# Nanobody substitutions against a Nocardioidaceae immunity protein

The target was a contact-dependent growth inhibition system immunity protein from Nocardioidaceae.

Target sequence: MARDRIQELPRKSLSQLEGDDWGDAPDGATPLIKKVHALRHKPVSDLSDEDLRLLLGQGEGLQWLVPIALERLELDPCASGDMAPGALREQVARVSAEYWQRHAAERTRLESVPGCDEE

Starting nanobody, numbered sequentially: QVQLQESGGGLVQAGGSLRLSCATSTHTFSRYTFAWFRQAPGKEREFVAVLSRDGIPADYANSVKNRFTISRDNAKNTVYLQMNSLKPEDTAVYYCAAEEGGNTLIFPRRYKNWGQGTQVTVSS

A model of the two together, with the target as the first chain:
């Protein structure tokens, strides 16, 4: 397949891909802080739609996670995780302007994903 | 590149209240996530509260929940932190932070724009 030459990124976590292991969340951390620390150790291929929404909302791992989220949205524009339909697309759209300046092709991909209310 | 300036810190007795203000220089106020962090001596800067870009309070640290309220006045380009029922463990330098992009950013590493901080001291 043409995709056989893609690196084995799906088996690695953000901690591994970035070379930056945050370790465990601090004692007394909020549930959101604890969740982000845990998700940074989860292989990126195993991240659910909600995991992606949460990490993207925190601006974490954009170069690795935006392409994955776009693939999910291209299959299901209504992907939501635990939120309302379309929540993943909304979160991807809120990624920083700095990221989009460096990734114009991915911005075009996002713009081509129909809205969740569209048929 | 937004400038932030905190004010309203000071010395207060436990059980008291303070209101911190964070004046901002941006006219594109709604393009930023705003948050308050604090740093006690010898500790890392820790999350306190965050507003969504829509100006809705989005999250609070467990230690301040139900005592602190984050808010925003778009007409004055100012973010506030109302601190009630203050405790000695709330003693810290409080920082306002702003960042474009993302949503409800709770980690200090994500913020490029910081105020200089305002000291809050709560005596027992």
């Amino acid at each position: 397949m043409a995709r056989d030459r893609i690196q084995e990124l799906p088996r690695k976590s953000l901690s591994q891909l970035e070379g930056d292991d945050w370790g465990d969340a601090p004692d007394g951390a909020t549930p959101l802080i604890k969740k982000v620390h845990a998700l940074r150790h989860k292989p990126v291929s195993d991240l659910s739609d909600e995991d992606l929404r949460l990490l993207l909302g925190q601006g974490e791992g954009l170069q690795w996670l935006v392409p994955i989220a776009l693939e999910r949205l291209e299959l299901d524009p209504c992907a939501s995780g635990d939120m309302a339909p379309g929540a993943l697309r909304e979160q991807v759209a809120r990624v920083s302007a700095e990221y989009w300046q460096r990734h114009a092709a991915e911005r075009t991909r996002l713009e081509s994903v129909p809205g969740c209310d569209e048929e | 590149q937004v400038q932030l300036q905190e004010s309203g810190g000071g010395l207060v007795q436990a059980g008291g209240s303070l209101r911190l203000s964070c004046a901002t220089s941006t006219h594109t106020f709604s393009r930023y996530t705003f948050a308050w962090f604090r740093q006690a001596p010898g500790k890392e800067r820790e999350f306190v509260a965050v507003l969504s870009r829509d100006g809705i309070p989005a999250d609070y640290a467990n230690s301040v929940k139900n005592r602190f309220t984050i808010s925003r006045d778009n007409a004055k380009n100012t973010v506030y932190l109302q601190m009630n029922s203050l405790k000695p463990e709330d003693t810290a330098v409080y920082y306002c932070a702003a960042e474009e992009g993302g949503n409800t950013l709770i980690f200090p590493r994500r913020y490029k724009n910081w105020g200089q901080g305002t000291q809050v001291t709560v005596s027992s």

All structures and binding effects described here, however plausible, were computed rather than measured.

## 1. N103Q and L105H

N103Q with L105H was predicted to impair binding. In the binder's CDR3, N103 had formed a backbone-to-backbone hydrogen bond with target G57, and L105 had packed against target Q58. The variant could not be placed reliably on the target, so it remained unclear whether the longer amide or the more polar ring was responsible.

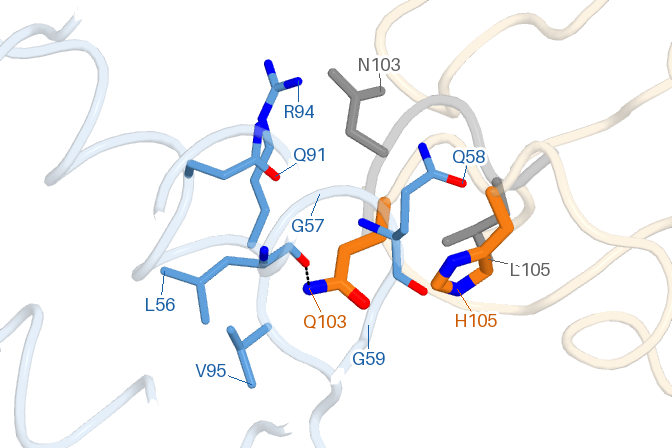
N103Q and L105H near target G57, Q58 and R94, with old side chains gray, new ones orange and target residues blue. Here and below, any dashes link polar atoms that lie close in one sampled model; the text counts only contacts that most of the models share.

## 2. L105Y and F107S

Predicted binding deteriorated after L105Y and F107S. Besides altering the contact with target Q58, this pair removed a CDR3 phenyl ring that had rested against target W22, I33, V36 and H37. No dependable pose emerged, but a small, polar serine would be expected to cover that largely hydrophobic patch poorly.

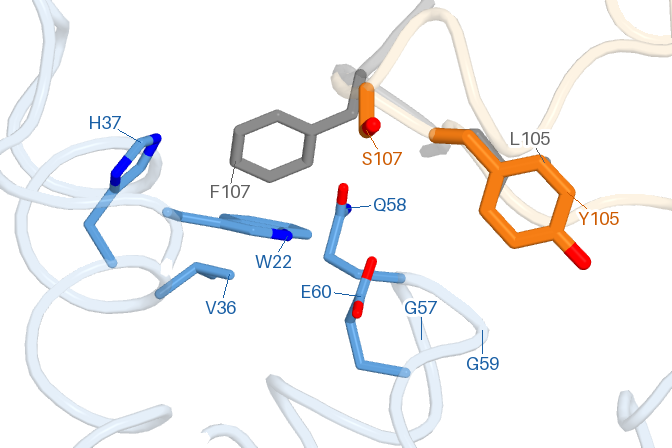
F107S and L105Y beside target W22, V36, H37 and Q58.

## 3. E100V, T104V and R109E

Three CDR3 substitutions were made: E100V, T104V and R109E. The predicted outcome was a decline in binding. E100 had only grazed target S96, and T104 had hydrogen-bonded to target Q58 through its backbone. R109 had formed a salt bridge with target D20 and lain against target W22. Reversing its charge may have introduced repulsion, although the new pose was uncertain.

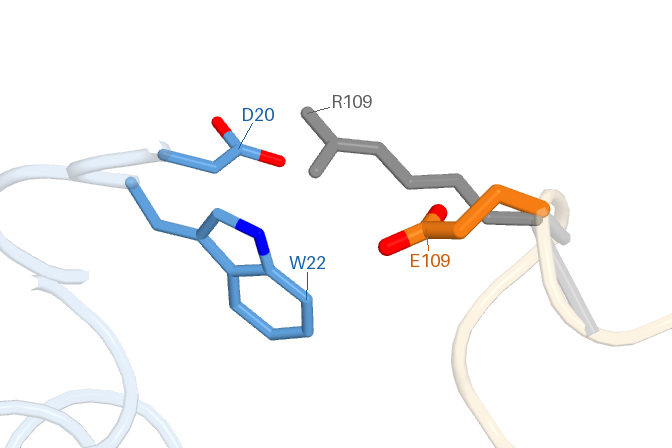
R109E near target D20 and W22, with the variant superimposed on the parent's pose.

## 4. D54G, D59E and F107Q

Together, D54G, D59E and F107Q were predicted to weaken binding. The two CDR2 aspartates had been peripheral, brushing target R94 and L32, respectively. Replacing the well-packed F107 with a polar amide was therefore the likeliest cause, but the variant gave no reliable complex to support this inference.

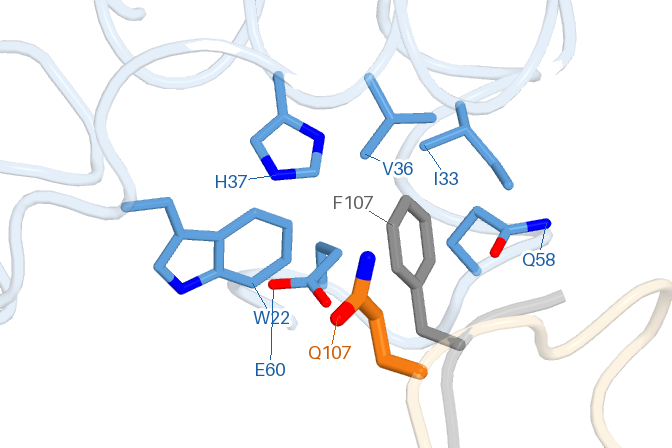
F107Q beside target W22, I33, V36 and H37.

## 5. D59E and R109D

Modelled binding worsened after D59E and R109D. The first substitution lengthened a side chain at the margin of the interface. The second put an acid in place of the arginine that had paired with target D20. Repulsion was again plausible, though the binding geometry was unresolved.

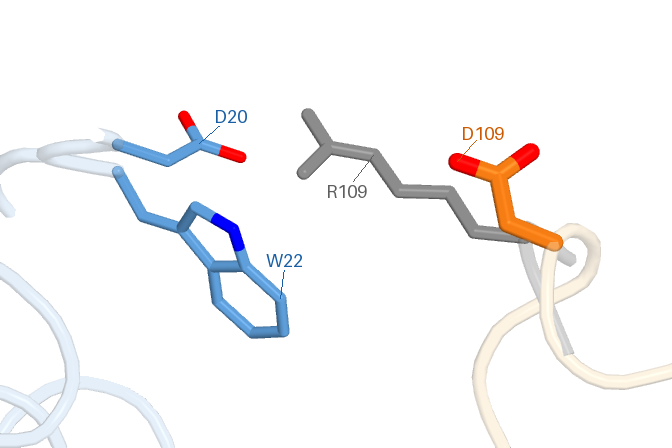
R109D near target D20 and W22.

## 6. D59N and G101Y

The next variant carried D59N and G101Y. The predicted outcome was probably a decline, though this was less certain. Binder D59 had scarcely reached target L32, and G101 in CDR3 had only skimmed target R94 and S96. Tyrosine could have crowded or stiffened the loop, but without a trustworthy pose the contacts offered no explanation.

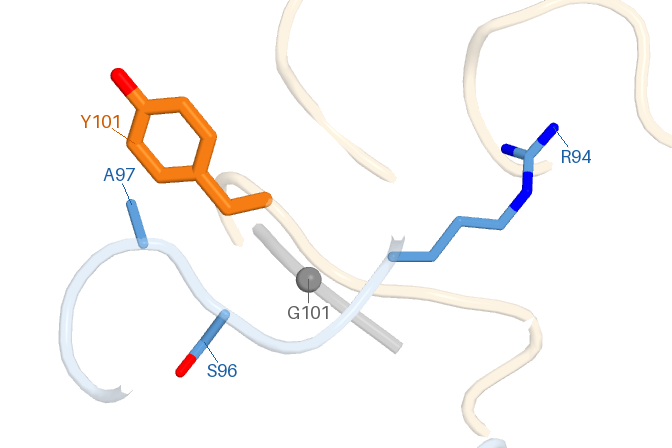
G101Y near target R94, S96 and A97.

## 7. I106F and F107I

I106F with F107I was predicted to impair binding. Binder I106 had packed against target L32, I33 and Q58 and made a backbone hydrogen bond to Q58, while F107 had covered the neighboring patch. The exchange preserved hydrophobicity, yet the variant found no convincing placement, suggesting that side-chain shape also mattered.

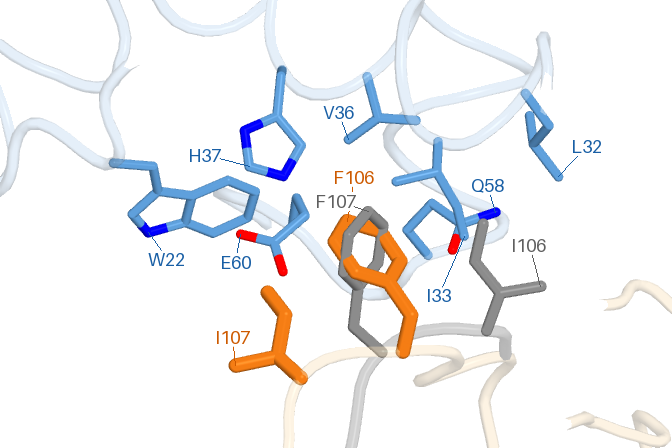
I106F and F107I among target W22, L32, I33, V36 and Q58.

## 8. R109L

Predicted binding remained comparable after R109L. Leucine could not keep the salt bridge to target D20, although it might still have packed against target W22; the pose was too uncertain to tell. A positive charge here thus seemed dispensable in this background, and the starting design remained the parent sequence.

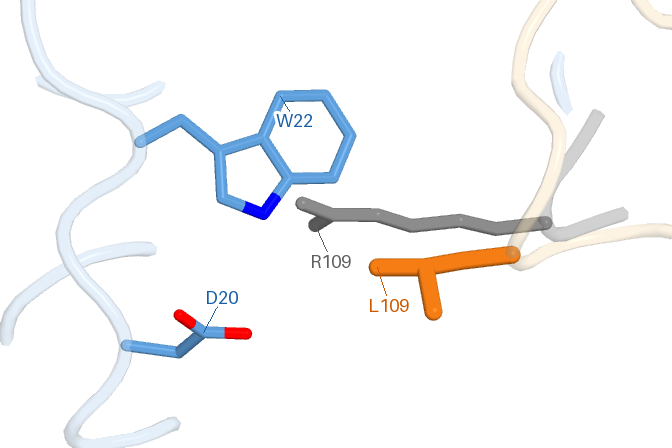
R109L beside target D20 and W22.

## 9. L105Y

L105Y was introduced alone. The predicted outcome was a large improvement in binding. Leucine had packed only against target Q58, whereas tyrosine reached target G57 as well. Glycine leaves the backbone exposed, which may have suited a flat aromatic ring. Elsewhere, binder N103 gained a hydrogen bond to the backbone of target R94, and binder R110 gained packing against Q58.

This result implicated F107S in the decline of variant 2. The L105Y variant became the parent sequence.

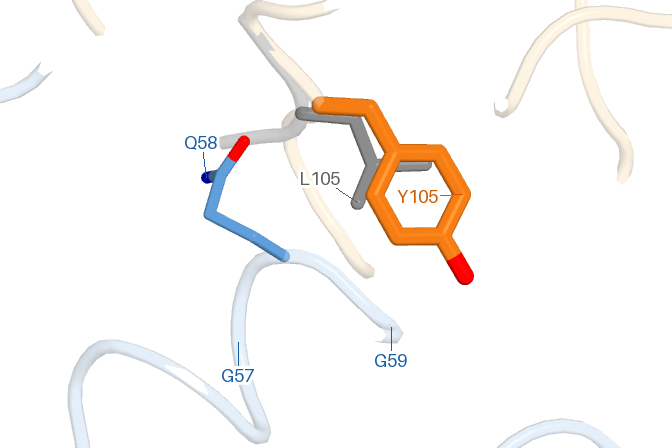
L105Y against target G57, Q58 and G59.

## 10. T33Y, T104V and I106L

The combination of T33Y, T104V and I106L was predicted to improve binding. Binder position 33, in CDR1, made no stable target contact before or after. V104 kept the backbone hydrogen bond to target Q58, which needed no side-chain hydroxyl. L106 kept its own bond to Q58 and still packed against target L32 and I33, but no longer against Q58. Binder Y105 lost contact with target G57.

The new contacts came from the binder's framework: F47 packed against target T30, and N62 hydrogen-bonded to the backbone of target G28 and A29. This broader footprint may have explained the gain, though no single substitution could be credited. All three entered the parent sequence.

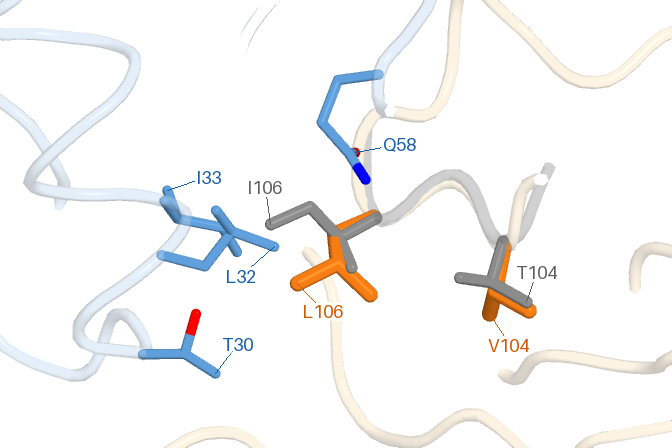
I106L and T104V near target T30, L32, I33 and Q58.

## 11. N103Y, F107L and R109M

Predicted binding deteriorated sharply after N103Y, F107L and R109M. In the current parent, N103 had packed against target G57 and bonded to the backbone of target R94. F107 had filled its hydrophobic patch, and R109 had formed salt bridges with target E18, D20 and E60, despite lying near the like-charged target R40. The variant gave up an amide, an aromatic ring and a charge at once, and no credible pose was obtained.

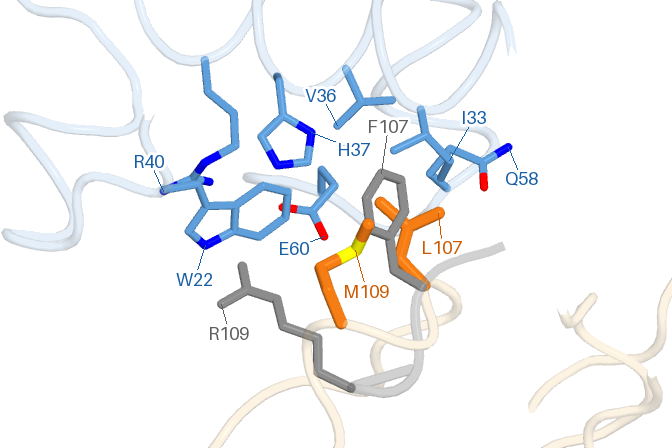
F107L and R109M near target W22, I33, V36, R40 and E60.

## 12. N103D and R110K

Two CDR3 substitutions were made, N103D and R110K. The predicted outcome was a steep decline in binding. D103 lost the hydrogen bond to the backbone of target R94, but formed a salt bridge with that residue and a hydrogen bond to target Q91. K110 preserved the arginine's hydrogen bond to the backbone of target G59 and its salt bridge with target E60.

These apparently favorable contacts did not explain the result. Aspartate lacks asparagine's side-chain hydrogen-bond donor and is costly to bury, but neither substitution was tested alone.

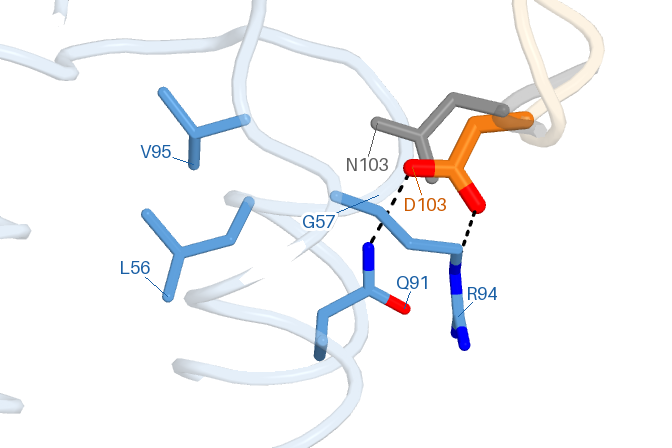
N103D near target G57, Q91 and R94.

## 13. Y105P and R110G

Y105P with R110G was predicted to impair binding severely. The pair removed both the ring that had lain against target Q58 and the arginine that had engaged target G59 and E60. Proline and glycine may also have distorted CDR3, whose position on the target could no longer be established.

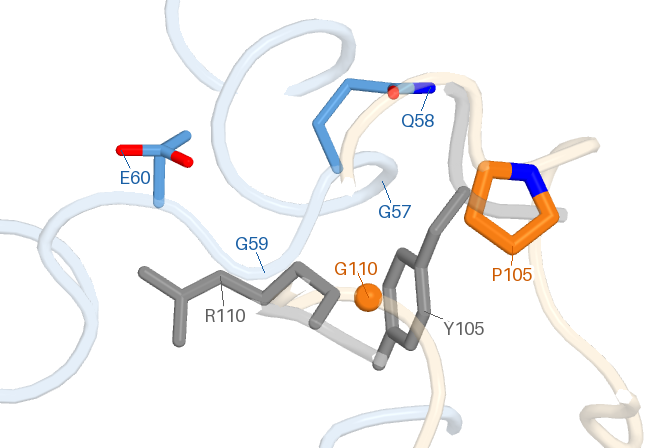
R110G and Y105P beside target G57, Q58, G59 and E60.

## 14. V104H and K112H

Modelled binding fell markedly after V104H and K112H. H104 retained the backbone hydrogen bond to target Q58. K112, in CDR3, had been only loosely in contact with target E98 in this parent, and histidine made no lasting contact. Weaker attraction to E98 was possible, but such small differences did not account for so large a decline.

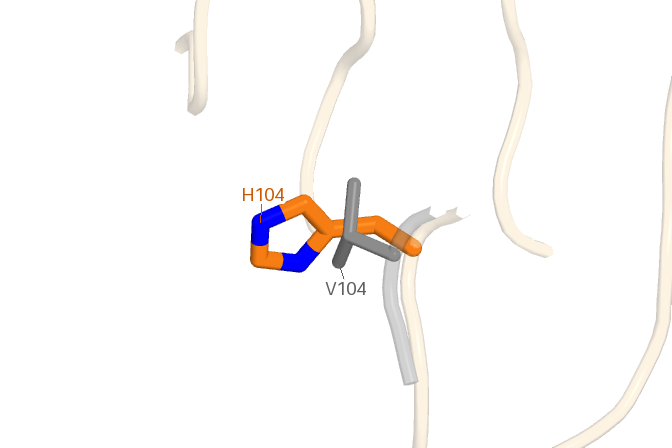
V104H, with no target residue close enough to be drawn.

## 15. A58S

A single CDR2 substitution was made: A58S. The predicted outcome was essentially no change in binding. Neither alanine nor serine contacted the target consistently, so the added hydroxyl presumably had no partner there. The parent sequence was retained.

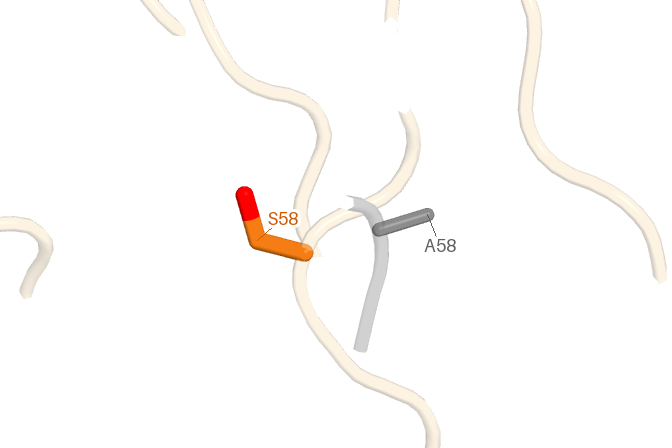
A58S, with no target residue near enough to be shown.

## 16. G102D and L106Q

G102D with L106Q was predicted to improve binding. In CDR3, G102 had hardly reached target R94, whereas D102 packed against it. Their charges were complementary, although no salt bridge was seen. Q106 kept the packing against target L32 and I33 and the backbone hydrogen bond to target Q58, and it added packing and a hydrogen bond with target T30. Glutamine's methylenes and amide may have suited this partly polar edge. Both substitutions were kept, with their separate contributions unknown.

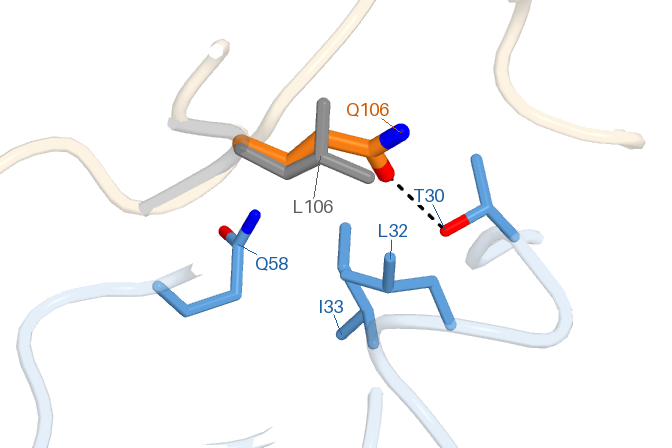
L106Q beside target T30, L32, I33 and Q58.

## The final design and the target's preferences

The best design carried T33Y, G102D, T104V, L105Y and I106Q. It was predicted to bind far better than the starting nanobody, and its interface was modelled with confidence.

Final sequence: QVQLQESGGGLVQAGGSLRLSCATSTHTFSRYYFAWFRQAPGKEREFVAVLSRDGIPADYANSVKNRFTISRDNAKNTVYLQMNSLKPEDTAVYYCAAEEGDNVYQFPRRYKNWGQGTQVTVSS

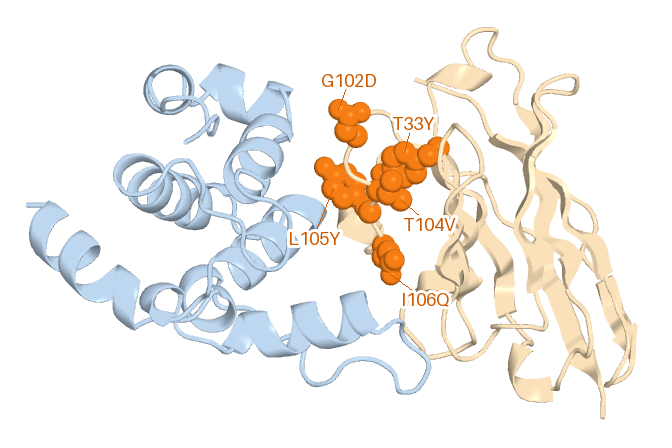
The final complex, with the target pale blue, the binder pale orange and side chains that differ from the start as orange spheres.

The predictions favored an interface carried by CDR3, with the backbone at binder positions 104 and 106 hydrogen-bonded to target Q58. Tyrosine at 105, against target G57 and Q58, was the only gain traced to one substitution. Phenylalanine at 107 suited the patch formed by target W22, I33, V36 and H37, while position 106 accepted a side chain that packed against target L32 and I33 and bonded to T30.

Around this core, the favored design placed binder D102 and N103 by target R94, and binder R109, R110 and K112 opposite the acidic target residues E18, D20, E60 and E98. Framework residues F47, N62 and S63 extended the interface to the target loop from G28 to T30.

On the evidence of combined substitutions, the predictions argued against replacing binder F107, N103 or R110, placing an acid at 109 or proline at 105, and introducing histidines at 104 and 112 together.